# Reshaping a minibinder against the bacterial protein KJ550_08460

A tyrosine sits on a strand of the bacterial UPF0235 protein KJ550_08460, in a site that combines serines and threonines with several hydrophobic side chains. Variants of a 66-residue helical minibinder were compared against this site, each made from the best design so far. The structures and their effects on binding are a computational model's plausible estimates, and none was measured.

Target sequence: MLFLQENPQGIIFKVFVQPKSSKNTIAGLYGDALKIKLTAPPIDGAANKMCIKFLAKCLKVPKTSLEIISGHTSRTKYVLYKQKHNNKDRREDVERFKKEFEQLLNAKKQLDNLS

Starting binder: GEEERRRRRIRELRREIQGEKNAIKAHLDEAERIGPDMPRGKELIAMADQHTENEFEKQLELMGLQ

Backbone model:
Amino acid sequence: MLFLQENPQGIIFKVFVQPKSSKNTIAGLYGDALKIKLTAPPIDGAANKMCIKFLAKCLKVPKTSLEIISGHTSRTKYVLYKQKHNNKDRREDVERFKKEFEQLLNAKKQLDNLS
Amino acid sequence: GEEERRRRRIRELRREIQGEKNAIKAHLDEAERIGPDMPRGKELIAMADQHTENEFEKQLELMGLQ
Repeated sequence: MLFLQENPQGIIFKVFVQPKSSKNTIAGLYGDALKIKLTAPPIDGAANKMCIKFLAKCLKVPKTSLEIISGHTSRTKYVLYKQKHNNKDRREDVERFKKEFEQLLNAKKQLDNLS
Repeated sequence: GEEERRRRRIRELRREIQGEKNAIKAHLDEAERIGPDMPRGKELIAMADQHTENEFEKQLELMGLQ
């Protein structure tokens, strides 16, 4: 199952990056991490920037809401989705964010079924 | 005082985090040299993943102190 951890600053999830791919794409799950393929090698700076940009696009959130908090040089990265809302809207935002993950993974399943 | 202890812990965490990052790089460099799909390469990647989890826990503590 996908790693998702709530904390006071937002939602933390894991990604696993497969580098040196022909295109940026979602590759399903790798253990408890969202597996993504990136064209850049997993070198600090450029690869991390590409990772954040790609995740923001896929999860339909602003790039500034995402931050790699661990694993800057690792293929396994912990990413924080920063929540701006307090108690009132927080549960709804968590559910919306989780639905984006589900939609992302369901789209991958649909593509695999068509192949 | 309490502020001095907090600042000392922040310095310790930054040093420990750098140590975890260094270990991650070392293991991944060796895994790439050997072959990341070879049995030993996979072991090295798993060790790097453990260090990444250790770094994550320290980064969370650091965030709470800042």

In the starting model, the binder's second helix supplied most of the interface. Its T52 and E55 hydrogen-bonded to target S70, its F56 lay among target F3, I12, I69, S70 and the tyrosine, Y78, and its M63 met target Q9. From the first helix, I24 rested on target T73 and S74, and E32 formed a salt bridge with target K20.

## Around target S70 and S74

The first step, E55T in the binder's second helix, weakened predicted binding. The glutamate had hydrogen-bonded to target S70 and the backbone of G71, whereas the threonine variant could not be placed reliably. Threonine may be too short to reach this stretch.

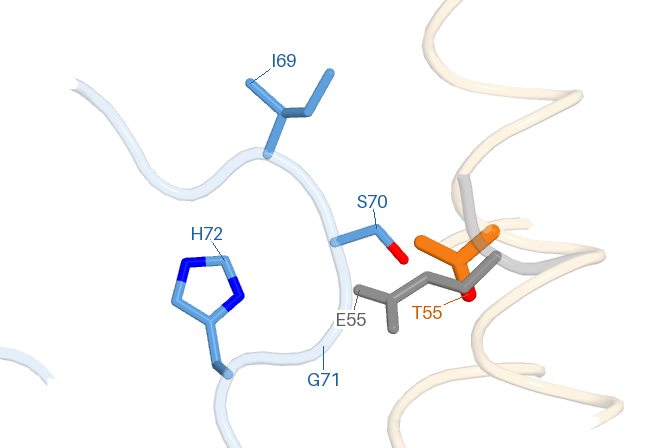
E55T beside target S70 and G71, with the old side chain in gray, the new one in orange and target residues in blue. Throughout, dashed lines are the polar contacts of just the one model drawn; the text goes by what most predictions agree on, which may be fewer bonds.

With I24Y in the first helix, predicted binding was essentially unchanged. Isoleucine had touched target T73 and S74, while the larger ring met only S74. The starting binder remained the best design so far.

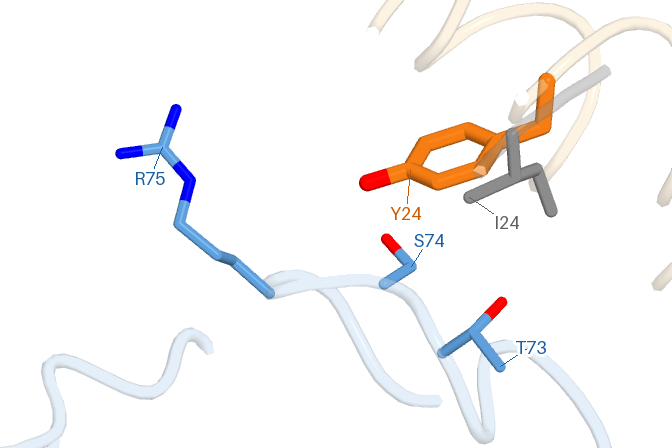
I24Y with target T73, S74 and R75.

T52I brought a predicted gain and was kept. Isoleucine gave up threonine's hydrogen bond to target S74, preserved the backbone hydrogen bond to S70, and added S70 and G71 to its packing against S74 and Y78. Nonpolar bulk seemed to suit this spot better than a hydroxyl. Elsewhere, binder L28 reached target S74 and binder L60 reached target I12, while binder F56 let go of S70.

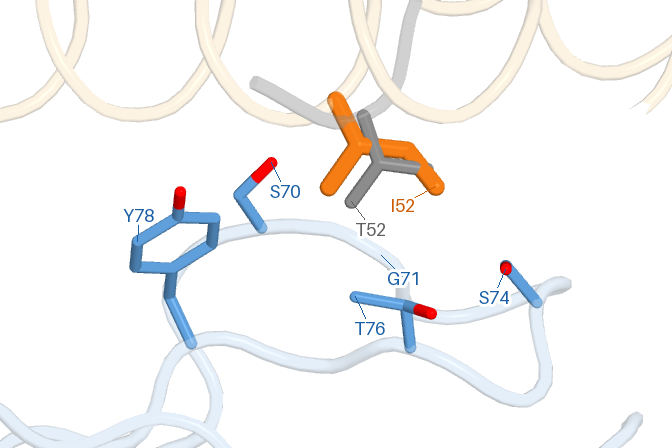
T52I among target S70, G71, S74, T76 and Y78.

The first-helix pair L13M+L28H made predicted binding much weaker and was dropped. Binder position 13 had no lasting contact with the target before or after. The histidine still lay against target S74 and added a hydrogen bond to the backbone of T73, so the contacts did not explain the loss.

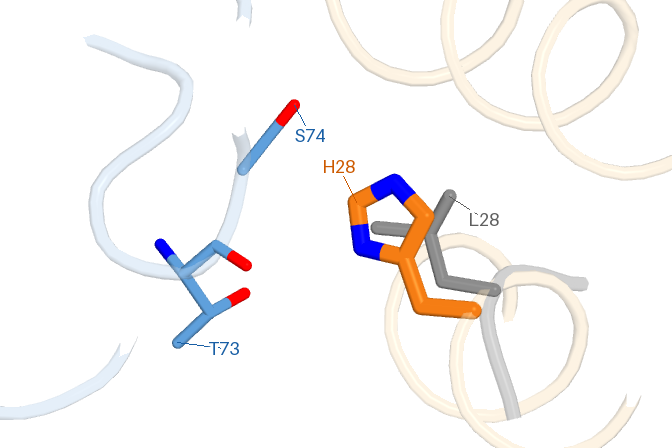
L28H next to target T73 and S74.

## The middle of the second helix

After D49N+E53Y, predicted binding was reduced. Binder D49 had grazed target S74 and T76, and binder E53 had grazed Y78. The variant docked differently, with its asparagine just reaching target Q5 and its tyrosine against P8. This step could not separate the two swaps, and the pair was set aside.

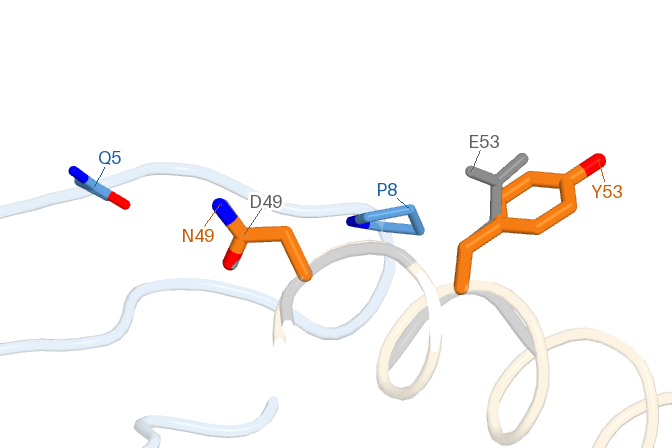
D49N+E53Y near target Q5 and P8, with the old binder laid onto the new pose.

A large predicted loss came with I52A+E55V. Binder I52 had covered target S70, G71, S74 and Y78, and binder E55 had hydrogen-bonded to S70. With both shortened, no dependable binding arrangement emerged, perhaps because too little remained to hold the region around S70. Neither swap was kept.

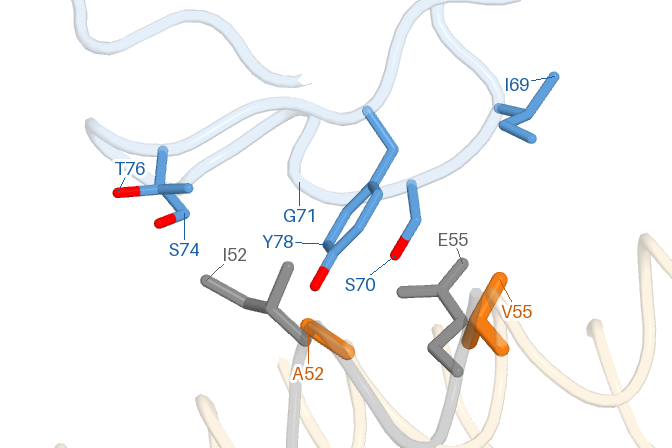
I52A+E55V with target residues including S70, G71, S74 and Y78.

E53I improved predicted binding and was carried forward. Where glutamate had only brushed target Y78, isoleucine packed against it, plausibly offering the ring a better nonpolar partner. Further along, binder L60 gained target N7 and I69, and binder M63 gained L80. In exchange, binder I52 lost target S74, and binder F56 lost F3 and I12.

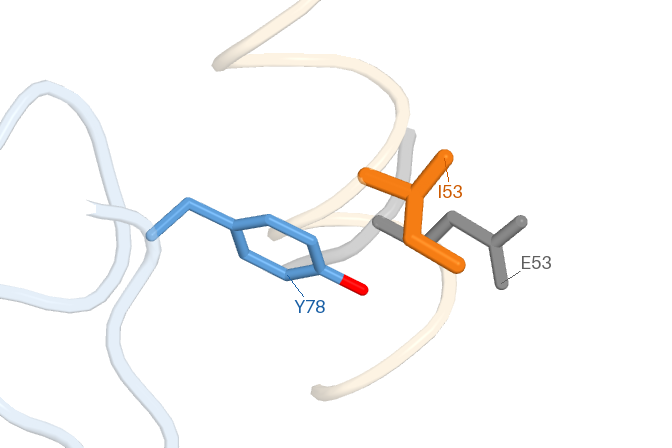
E53I beside target Y78.

## The patch around target I12 and I69

Next came F56A+E57M, and predicted binding was stronger. Alanine still touched target I69 and Y78, as phenylalanine had, suggesting that a ring was unnecessary here. Methionine skimmed target F3, Q5 and I12, where glutamate had made no lasting contact. Binder D49 also gained a hydrogen bond to target T76, and binder L60 reached L80. The helix may have settled more comfortably, though neither swap could be credited alone. Both joined the best design so far.

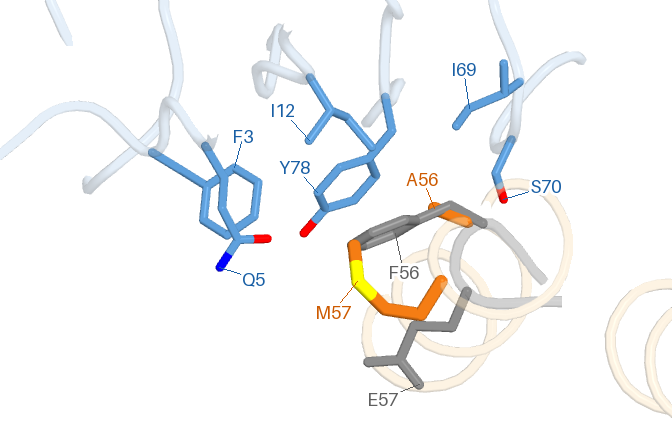
F56A+E57M with target residues including F3, Q5, I12, I69 and Y78.

L60A sharply reduced predicted binding. Leucine had nestled among target N7, I12, I69 and L80, but alanine only grazed N7 and I12, and the hydrogen bond from binder D49 to target T76 disappeared. This mostly hydrophobic patch probably needs a side chain large enough to fill it, and leucine stayed.

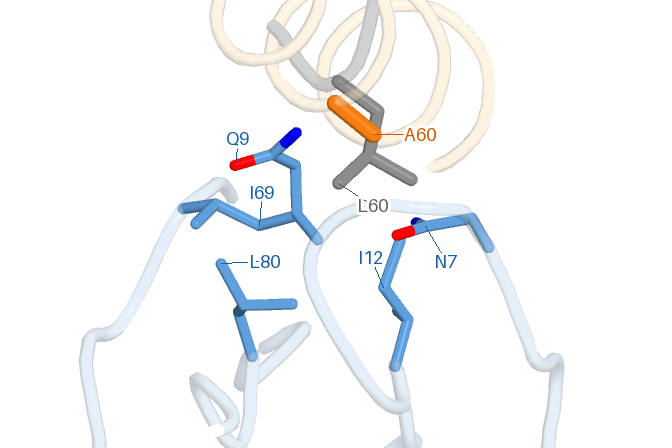
L60A among target N7, Q9, I12, I69 and L80.

## Along the strand carrying target T76 and Y78

With D49S, predicted binding was far weaker. Aspartate had hydrogen-bonded to target T76, while the serine variant had no trustworthy placement and was discarded. Serine can also form hydrogen bonds, but it may have lacked the necessary charge or reach.

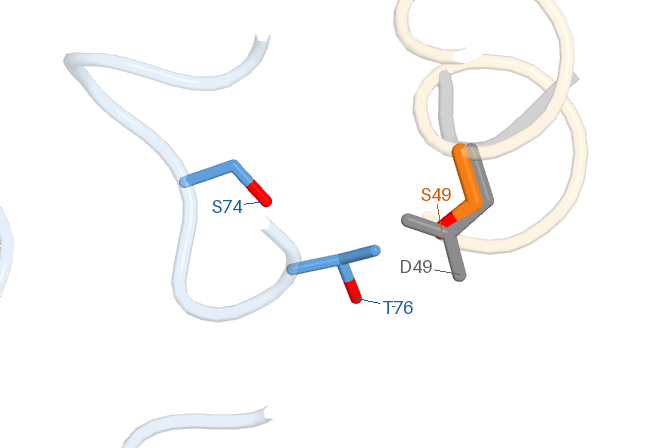
D49S near target S74 and T76, with the variant laid onto the earlier design's pose.

I53E+A56L left predicted binding about level and was not adopted. Glutamate maintained the packing against target Y78, and leucine added target I12 to alanine's I69 and Y78. Binder M63 picked up target I69, but binder L60 lost N7 and I69, and binder D49 lost its bond to T76. Gains and losses may have cancelled.

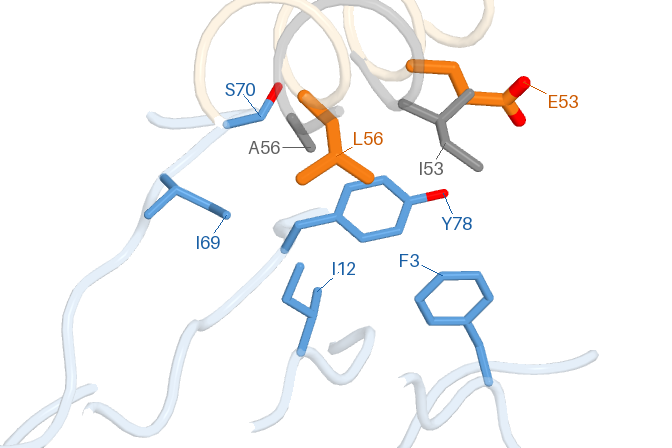
I53E+A56L with target F3, I12, I69, S70 and Y78.

On its own, D49N caused a large predicted loss. In place of aspartate's hydrogen bond to target T76, there was no convincing docked structure. Asparagine is nearly the same size but neutral, so together with the serine result this pointed to a need for the carboxylate, a strong hydrogen-bond acceptor. Aspartate was retained.

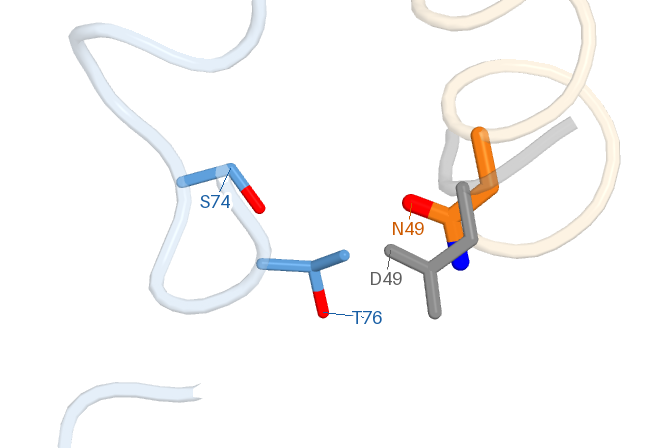
D49N beside target S74 and T76.

Combining I52T+G64Y greatly reduced predicted binding, and the pair was rejected. Threonine kept the backbone hydrogen bond to target S70 and the packing against S70 and Y78, but lost G71. Binder D49 also lost its bond to target T76. Binder position 64 only brushed target Q9 as either residue. The result fitted the earlier preference for isoleucine at 52, although the tyrosine may have contributed.

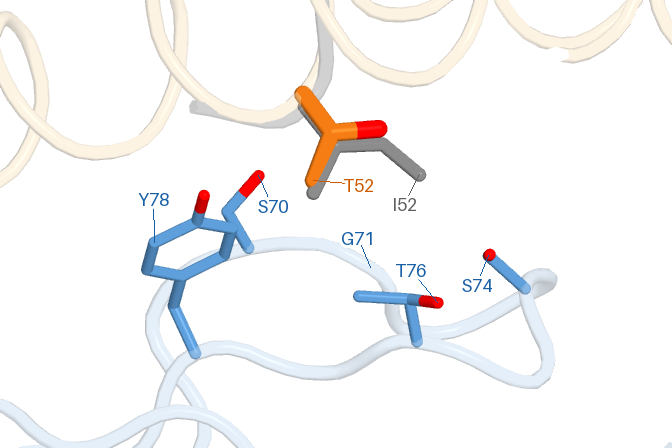
I52T among target S70, G71, S74, T76 and Y78.

I53Y strengthened predicted binding and gave a new best design so far. Isoleucine had met only target Y78, whereas tyrosine spanned Y78 and F3, a pair of aromatic residues that probably suited its broad ring. Binder D49 added packing against target T76, while binder E55 lost its hydrogen bond to S70. In hindsight, asparagine was the likelier cause of the predicted loss with D49N+E53Y, although that pair was tried in a different background.

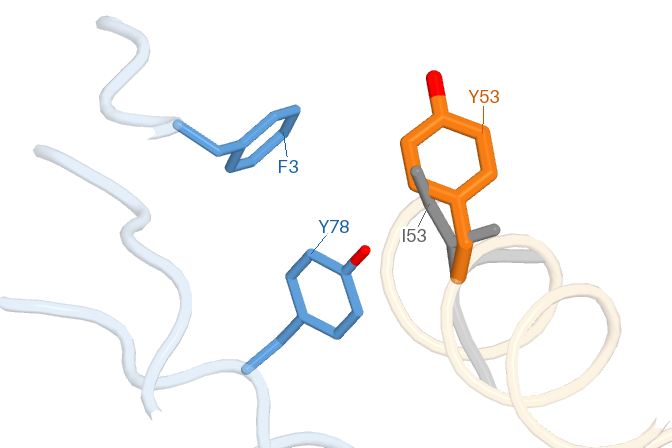
I53Y with target F3 and Y78.

I52V made no appreciable difference to predicted binding, so isoleucine stayed. Valine reproduced the backbone hydrogen bond to target S70 and the packing against S70, G71 and Y78. Because valine resembles threonine in shape, nonpolar character appeared to matter more here than isoleucine's extra carbon.

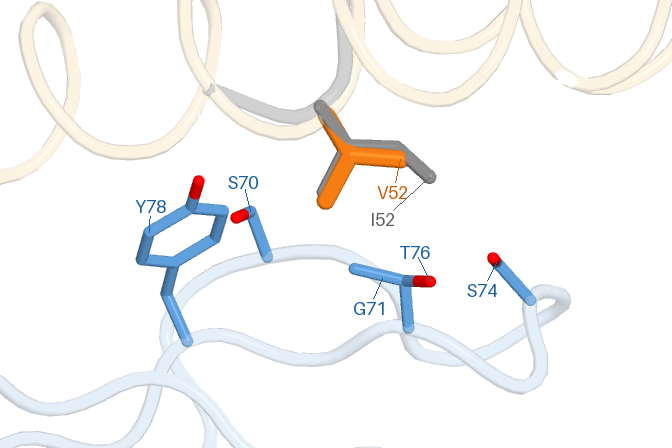
I52V alongside target S70, G71, S74, T76 and Y78.

## The end of the second helix

Predicted binding held roughly steady with L60I+G64N. Isoleucine kept leucine's contacts with target N7, I69 and L80 but lost I12. Asparagine lay against target P8 and hydrogen-bonded to Q9, which glycine had hardly reached. The new contacts brought no net predicted gain in this pairing, and neither swap was kept.

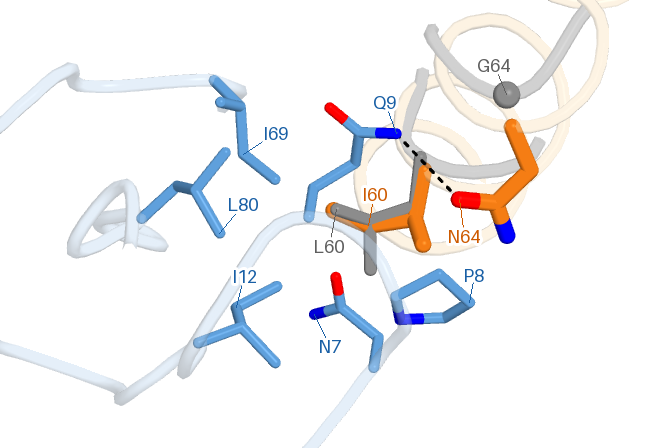
L60I+G64N with target N7, P8, Q9, I12, I69 and L80.

## The whole interface

The best design overall differed from the start by T52I+E53Y+F56A+E57M. Its predicted binding was much stronger, and its interface was modelled with confidence.

Final binder: GEEERRRRRIRELRREIQGEKNAIKAHLDEAERIGPDMPRGKELIAMADQHIYNEAMKQLELMGLQ

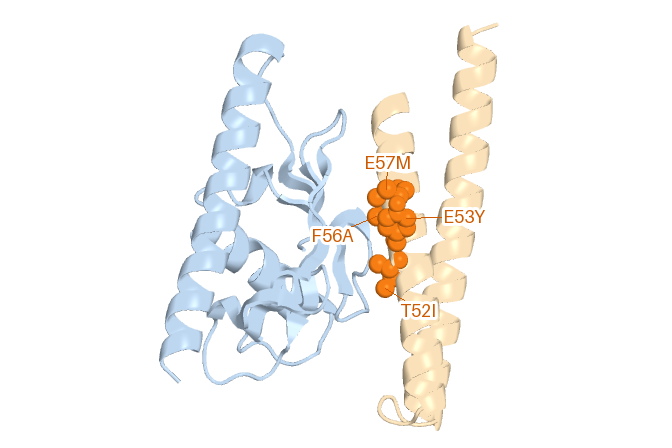
The whole final complex, with the target in pale blue, the binder in pale orange and side chains that differ from the start as orange spheres.

For this target, the predictions favored an interface carried by the binder's second helix. They preferred aspartate at 49 to hydrogen-bond with target T76, isoleucine or valine at 52 against target S70, G71 and Y78, and tyrosine at 53 across target F3 and Y78. They also favored glutamate at 55 beside target S70 and a bulky aliphatic residue at 60 in the patch around target I69 and L80. Alanine sufficed at 56, at least alongside methionine at 57, while binder L28 and M63 supplied the outer contacts.

The changes to avoid, by the same predictions, were neutral polar replacements at 49, threonine at 52, and shorter side chains at 55 or 60. An added hydrogen bond was no guarantee of stronger predicted binding.